# Mutating a minibinder against a fimbrial protein

The target was a fimbrial protein from Enterobacterales, possibly one domain of it, and the binder was a 66-residue miniprotein.

Target sequence: MWLRMKKPVALAVGVFLASTALAHAASTENYDISFSGQLDASPCHVDAPATIDLGEVMDSRIGAVSTSSKSPSSAVSWSVNFTDCPLDQQIQAVINGTAYQGNPVELVNQSTDNPAEGVGIAFWQRGQNILTPNKTPYTTIKAEDGTAMMLFTVGMVREDSSQAPKAGNVSTSGQLLITYL

Starting binder: SDLERLLRLLKSFAGARRTVKPRPDQTIINFQTRNAALRVVIRKDGTARATALSRDEERVFTFKLN

Predicted complex (target, then binder):
Amino acid sequence: MWLRMKKPVALAVGVFLASTALAHAASTENYDISFSGQLDASPCHVDAPATIDLGEVMDSRIGAVSTSSKSPSSAVSWSVNFTDCPLDQQIQAVINGTAYQGNPVELVNQSTDNPAEGVGIAFWQRGQNILTPNKTPYTTIKAEDGTAMMLFTVGMVREDSSQAPKAGNVSTSGQLLITYL
Amino acid sequence: SDLERLLRLLKSFAGARRTVKPRPDQTIINFQTRNAALRVVIRKDGTARATALSRDEERVFTFKLN
Repeated sequence: MWLRMKKPVALAVGVFLASTALAHAASTENYDISFSGQLDASPCHVDAPATIDLGEVMDSRIGAVSTSSKSPSSAVSWSVNFTDCPLDQQIQAVINGTAYQGNPVELVNQSTDNPAEGVGIAFWQRGQNILTPNKTPYTTIKAEDGTAMMLFTVGMVREDSSQAPKAGNVSTSGQLLITYL
Repeated sequence: SDLERLLRLLKSFAGARRTVKPRPDQTIINFQTRNAALRVVIRKDGTARATALSRDEERVFTFKLN
């Protein structure tokens, strides 16, 4: 003779209904750009985010760039802060990385997992002047009160103005090479 | 005054990421948005310097706190 339990079904239903609310989180991709400082003769303390998240950018919003281009609205700012410097210390910095041979103002996309194609990464001083990697320094700044700040903008750009990029992941790494004058 | 200009500028950094670094002889406050950064350095004698960088502008303010 079988006895039927009357009440355990209500708890099981509650658990199943709760699990469906978690099906759709917002899609966010982190595109890591790793930067390190190099200290020469006169040390400042350098403080900057180790990664820059470029976010999701529509491929229709990505344009080609030249040495005279300003940063696109899709670019993000990246600040580098110097503290505990000698007074009036002059500071220079260069972005180092693997430049795209077809247009060396941009770094190549180094993603290996579903990579975007036809897309590179470019850098600007405050969004005004492009900083050619391995070549063009940020304008020399001076730590007048023992502190200084550089503002970069970083953005995705087309490798070829005549070809739409293929959507996918974007990732690159490089170095910020700091010289104390 | 430069303090009044700084206070108006701080409104544009509402909701910004903020970092405070107390040092023995100065306090350093950084603000970061998607498009701009602001650093305020306050020394022990009450003198202060603020540097604001945006995509197209640099502004520097010097003032004394009472």

The site covered the target's strands around Ser77 to Thr83 and Thr147 to Thr153, flanked by acidic residues and a loop carrying Arg126. All structures and outcomes came from comparing computed interfaces, and none was measured. Each step mutated the reference, meaning the best binder so far.

## Step 1: T33I+R55M+D56S

The backbone of binder Thr33 hydrogen-bonded to target Ser77. In a binder loop, Arg55 bonded to target Ser71, Pro72, Ala75 and Gln128, while Asp56 grazed target Arg126 and Gln128.

Together, the mutations were expected to lower affinity sharply. No reliable pose emerged. Removing two charges and a polar group may have suited this polar surface poorly, but no single mutation could be blamed.

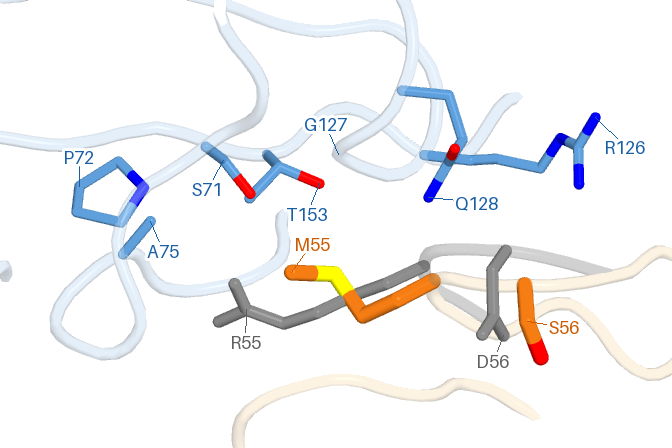
R55M and D56S near target Ser71, Ala75 and Gln128, with old side chains gray, new ones orange and target residues blue. Throughout, dashed lines are the polar contacts of just the one model drawn; the discussion ignores those that don't recur across predictions.

## Step 2: K21H

Lys21, in the binder's first strand, formed a salt bridge with target Asp47.

The variant's engagement with the target likely remained steady. His21 hydrogen-bonded to Asp47 and rested against it, suggesting that a polar partner could replace a full charge here. Lys21 was retained.

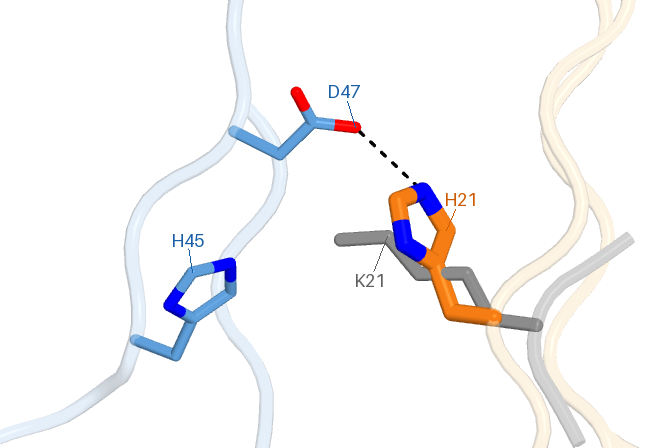
K21H beside target His45 and Asp47.

## Step 3: T51L+S54M+R55Y

In the binder's fourth strand, Thr51 lay against target Met149 and Ser54 brushed target Arg126 and Leu151. Binder Arg55 followed, with its hydrogen-bond network.

This variant was predicted to bind less tightly than the reference. Its placement was uncertain, so crowding by three bulky replacements was only a possible explanation.

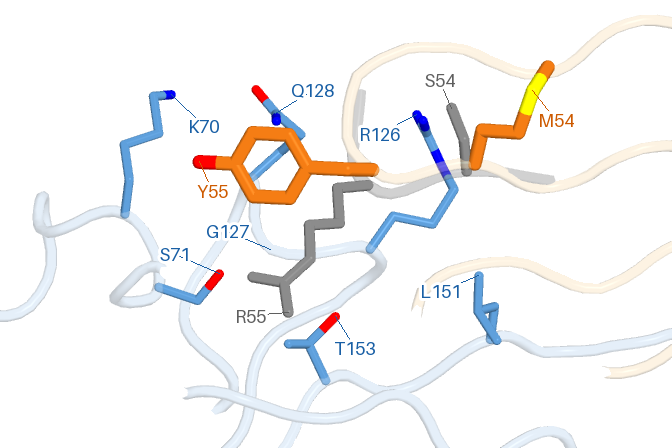
R55Y and S54M near target Ser71, Arg126 and Leu151.

## Step 4: I28N+R34Y+L53A

Binder Ile28 contacted target Thr83, and binder Arg34 bonded to target Ser74 and Ser77. Leu53, in the fourth strand, lay across target Arg126, Met149 and Leu151.

The combination was expected to reduce affinity, and it gave no dependable pose. It removed two greasy side chains and a hydrogen-bonding arginine, any of which might have mattered.

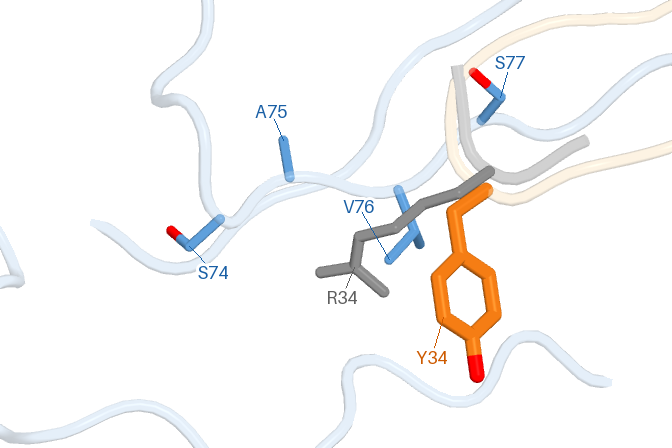
R34Y alongside target Ser74 to Ser77.

## Step 5: T33N+N35D

Thr33, ending the binder's second strand, made a backbone bond to target Ser77. Binder Asn35, in the next loop, lightly touched target Ala75, Ser77 and Leu151.

Engagement likely intensified, and this variant became the reference. Asn33 kept the backbone bond, Asp35 remained peripheral, and binder Arg55 gained a backbone bond to target Gly127. Asparagine and aspartate both suit turns and may have settled the loop, though their contributions were not separated.

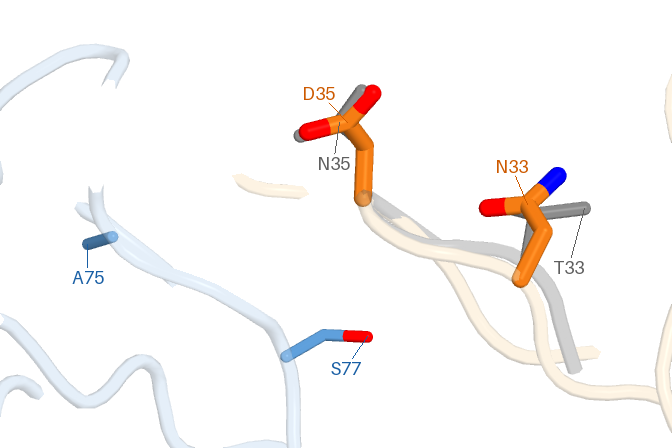
N35D and T33N near target Ala75 and Ser77.

## Step 6: Q32Y

Gln32, in the binder's second strand, hydrogen-bonded to target Ser77 and Ser79.

The variant was modelled as a weaker binder than the reference. Tyr32 leaned on Ser79 and bonded to target Asn81, but the glutamine's bonds disappeared, as did the backbone bond from binder Asn33 to Ser77. A slim amide probably fitted this strand better than a ring.

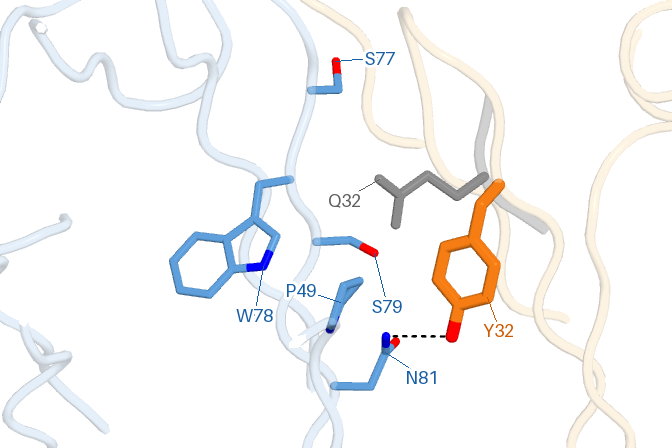
Q32Y near target Ser77, Trp78, Ser79 and Asn81.

## Step 7: Q26L+R39Y

Binder Gln26 skimmed target Asp145 and Thr147. Arg39, in the binder's third strand, stretched along target Thr147, Ala148 and Met149, bonding to the first two.

The pair was expected to cut affinity greatly, and the complex could not be placed with confidence. A rigid ring may have been unable to follow the arginine's path, although Q26L could also have contributed.

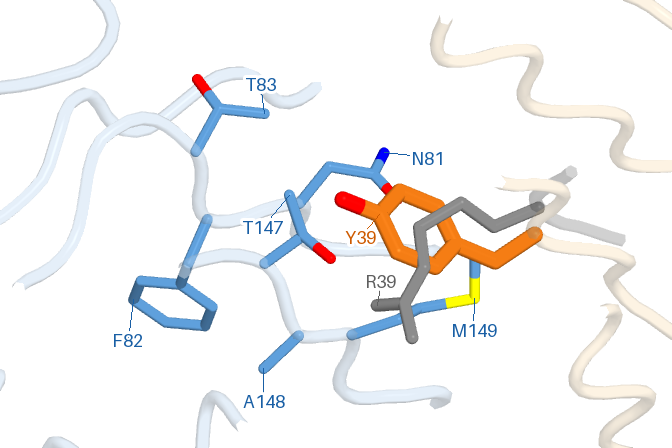
R39Y near target Asn81, Thr147, Ala148 and Met149.

## Step 8: L38F+S54Q

Binder Leu38, in the third strand, scarcely reached target Met149. The backbone of binder Ser54 bonded to target Arg126.

Engagement likely faded severely. With no trustworthy pose, contacts offered no explanation, though either larger side chain might have disturbed the binder's sheet.

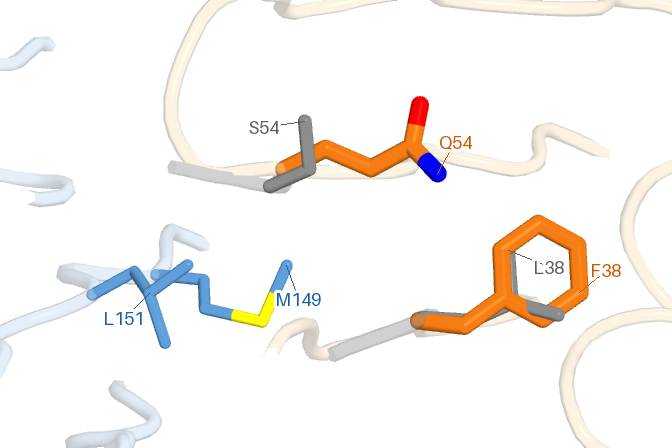
S54Q and L38F near target Met149 and Leu151.

## Step 9: N30F

Asn30, in the binder's second strand, made only glancing contact with target Asn81.

The variant was predicted to bind far more tightly and became the reference. Phe30 settled against target Asn81 and Thr83, and binder Arg43 gained a salt bridge to target Asp145. The ring probably covered surface that asparagine had left unused, since even polar side chains offer flat faces and methyl groups for packing.

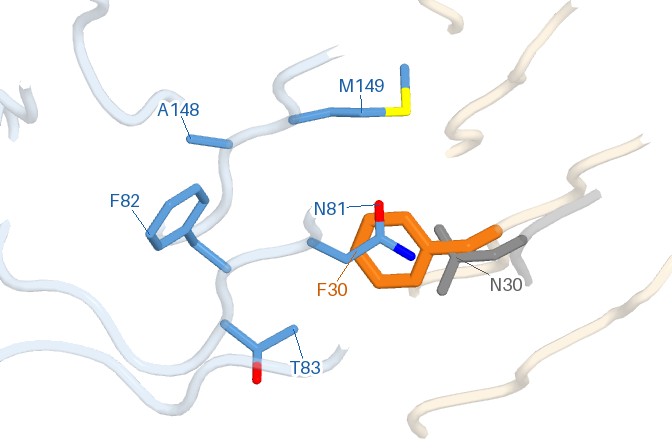
N30F beside target Asn81, Phe82 and Thr83.

## Step 10: A36L

Ala36, in the binder's third strand, sat just within reach of target Ser77 and Leu151.

A36L was expected to lower affinity substantially. Leu36 only grazed Ser77, while binder Gln32 and Asn33 lost their bonds to that serine. The extra bulk seemed to shift the neighbouring strand without adding useful packing.

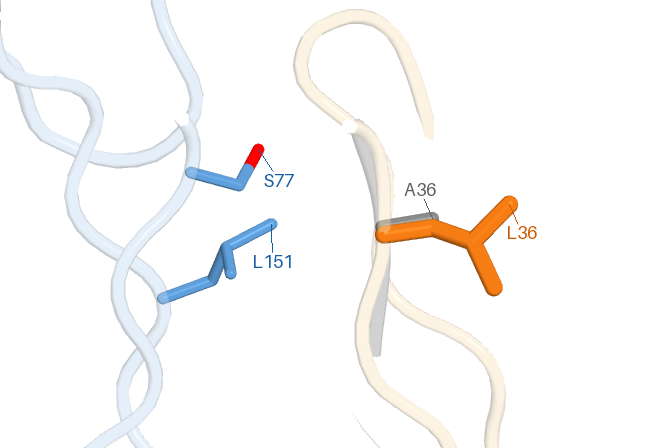
A36L near target Ser77 and Leu151.

## Step 11: L38I

Binder Leu38 had only marginal contact with target Met149.

Engagement likely held steady, and the leucine was kept. Ile38 was equally remote from the target, consistent with a peripheral position that accepted a similarly sized aliphatic residue.

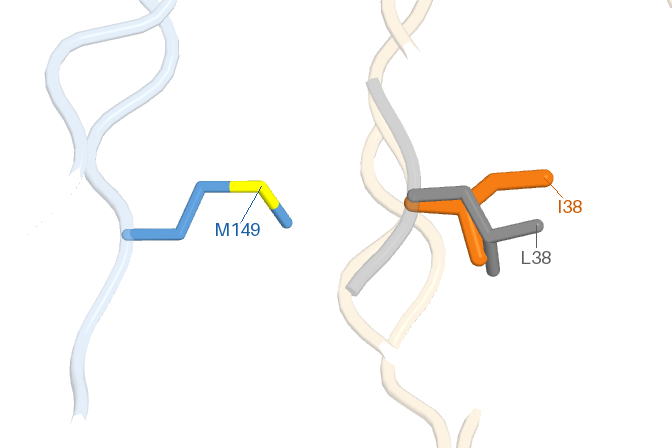
L38I near target Met149.

## Step 12: N33L

Binder Asn33 contributed a backbone hydrogen bond to target Ser77.

The variant was predicted to bind less tightly than the reference. Leu33 lost that bond, and binder Gln32 lost contacts with target Ser77 and Trp78. Because the original bond used the backbone, leucine probably acted by changing the local conformation.

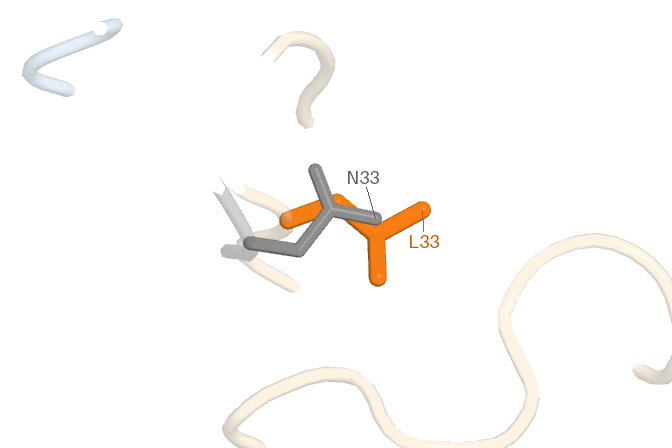
N33L, with no target residue close enough to be drawn.

## Step 13: R23H+S54N

Arg23, in the binder's first strand, formed a salt bridge with target Asp84. Binder Ser54 bonded through its backbone to target Arg126.

These mutations were expected to weaken affinity. His23 made only a hydrogen bond to Asp84, Asn54 lost the Arg126 bond, and binder Gln32 and Asn33 released target Ser77. Either mutation could have been responsible, though every replacement of Ser54 had come in a losing combination.

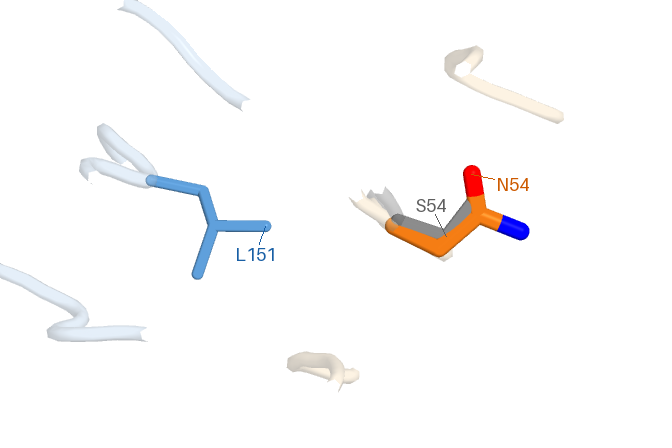
S54N near target Leu151.

## Step 14: A37F

Ala37, in the binder's third strand, rested directly on target Met149.

Engagement likely fell steeply, and no credible pose was found. Where a methyl group already reached the target, there was probably no room for a phenyl ring.

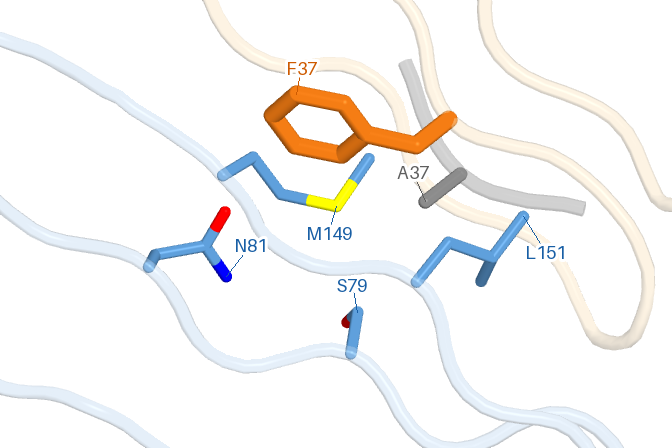
A37F among target Ser79, Asn81, Met149 and Leu151.

## Step 15: R39M+R55P

Binder Arg39 bonded to target Thr147 and lay on Met149. Binder Arg55 bonded to target Pro72, Ala75 and Arg126 to Gln128.

The variant was predicted to bind about as tightly as the reference and was not adopted. Met39 packed along target Thr147 to Met149, while Pro55 kept just a backbone bond to Gln128. Neither arginine appeared indispensable, although a gain at one position could have masked a loss at the other.

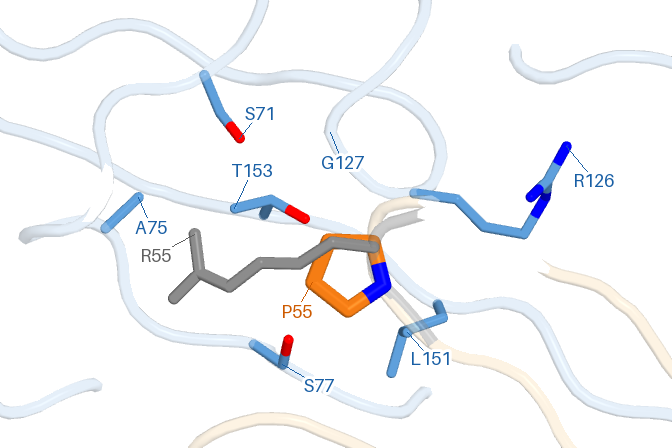
R55P near target Ser71, Ala75, Arg126 and Gly127.

## Step 16: R17A+E57R

Arg17, in the binder's first strand, contacted target Pro49. Glu57, in its fifth strand, hardly touched target Arg126.

The pair was expected to reduce affinity. Ala17 made no lasting contact, Arg57 stayed marginal, and binder Ser54 and Arg55 lost their backbone bonds to Arg126. Lost packing, or a positive charge placed near Arg126, could have explained this.

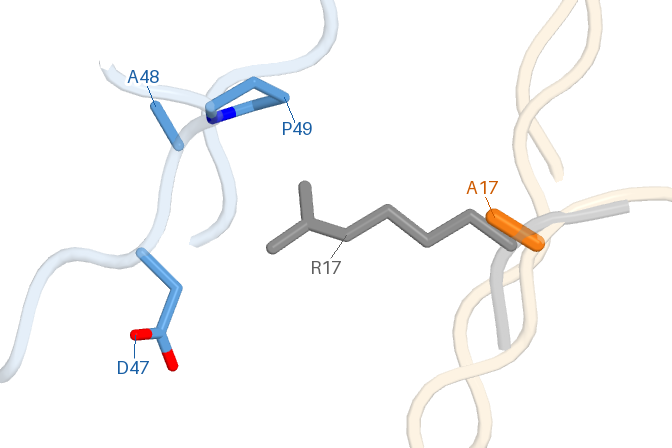
R17A near target Asp47, Ala48 and Pro49.

## Step 17: R39M+R43K+E58A

In the binder's third strand, Arg39 lay over target Thr147 and Met149, and Arg43 paired with target Asp145. Binder Glu58, in the fifth strand, had no persistent target contact.

Engagement likely strengthened, making this variant the reference. Met39 again covered target Thr147 to Met149, Lys43 kept the salt bridge and also packed against Asp145, and Ala58 met target Arg126. Closer nonpolar contact with the charge pair preserved may have helped, but the credit belonged to the set.

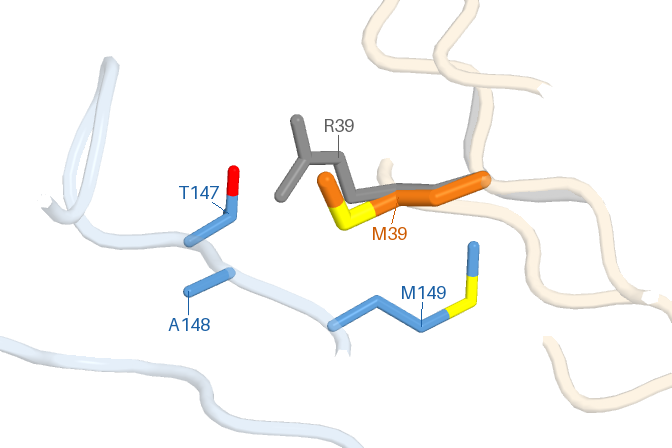
R39M over target Thr147, Ala148 and Met149.

## Step 18: N33A+L53E

Binder Asn33 held its backbone bond to target Ser77, and binder Leu53 covered target Arg126, Met149, Met150 and Leu151.

The variant was predicted to bind much less tightly and was discarded. Ala33 kept the bond, while Glu53 still lay on Arg126, Met149 and Leu151 without forming a salt bridge. Burying a carboxylate on this greasy patch seemed the likelier cause, though N33A was not tested alone.

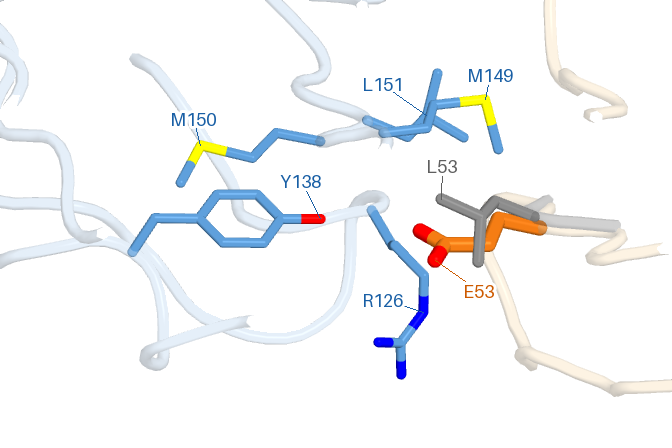
L53E near target Arg126, Met149, Met150 and Leu151.

## The resulting design

The best design came from step 17 and carried N30F+T33N+N35D+R39M+R43K+E58A. It was predicted to bind far better than the starting binder, with a confidently modelled interface.

Final binder: SDLERLLRLLKSFAGARRTVKPRPDQTIIFFQNRDAALMVVIKKDGTARATALSRDEARVFTFKLN

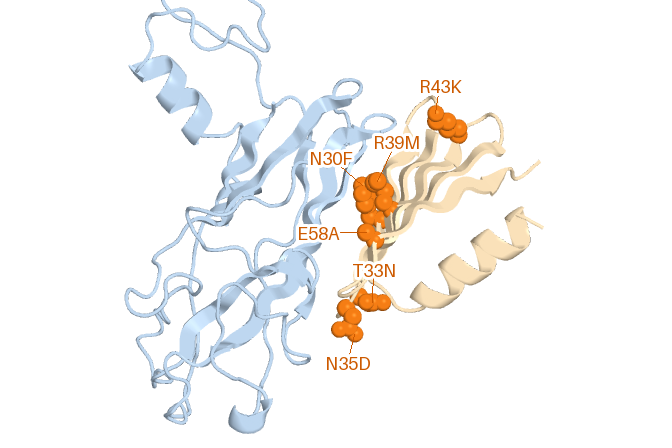
The whole final complex, with the target pale blue, the binder pale orange and side chains that differ from the start as orange spheres.

## What this target wants from a binder

The predictions favored an aromatic ring at binder position 30, against target Asn81 and Thr83, the clearest gain from a single mutation. Around target Met149 and Leu151, they favored small residues at binder positions 36 and 37. The best design also had leucine at 53 and a flexible methionine at 39, although those positions were varied only in combinations.

Along target Ser77 to Ser79, the predictions favored binder Gln32 and the Asn33/Asp35 pair, with backbone bonds from Asn33 and Arg34. At the edges, binder Lys21, Arg23 and Lys43 met target Asp47, Asp84 and Asp145, and histidine served about as well at 21. Binder Ser54 and Arg55 held the target's Arg126 loop, though proline at 55 was tolerated alongside R39M.

The changes to avoid, by these predictions, were bulk at binder positions 36 and 37, tyrosine at 32 and leucine at 33. Less certainly, they included a charge at 53, a ring at 39 and larger residues at 54.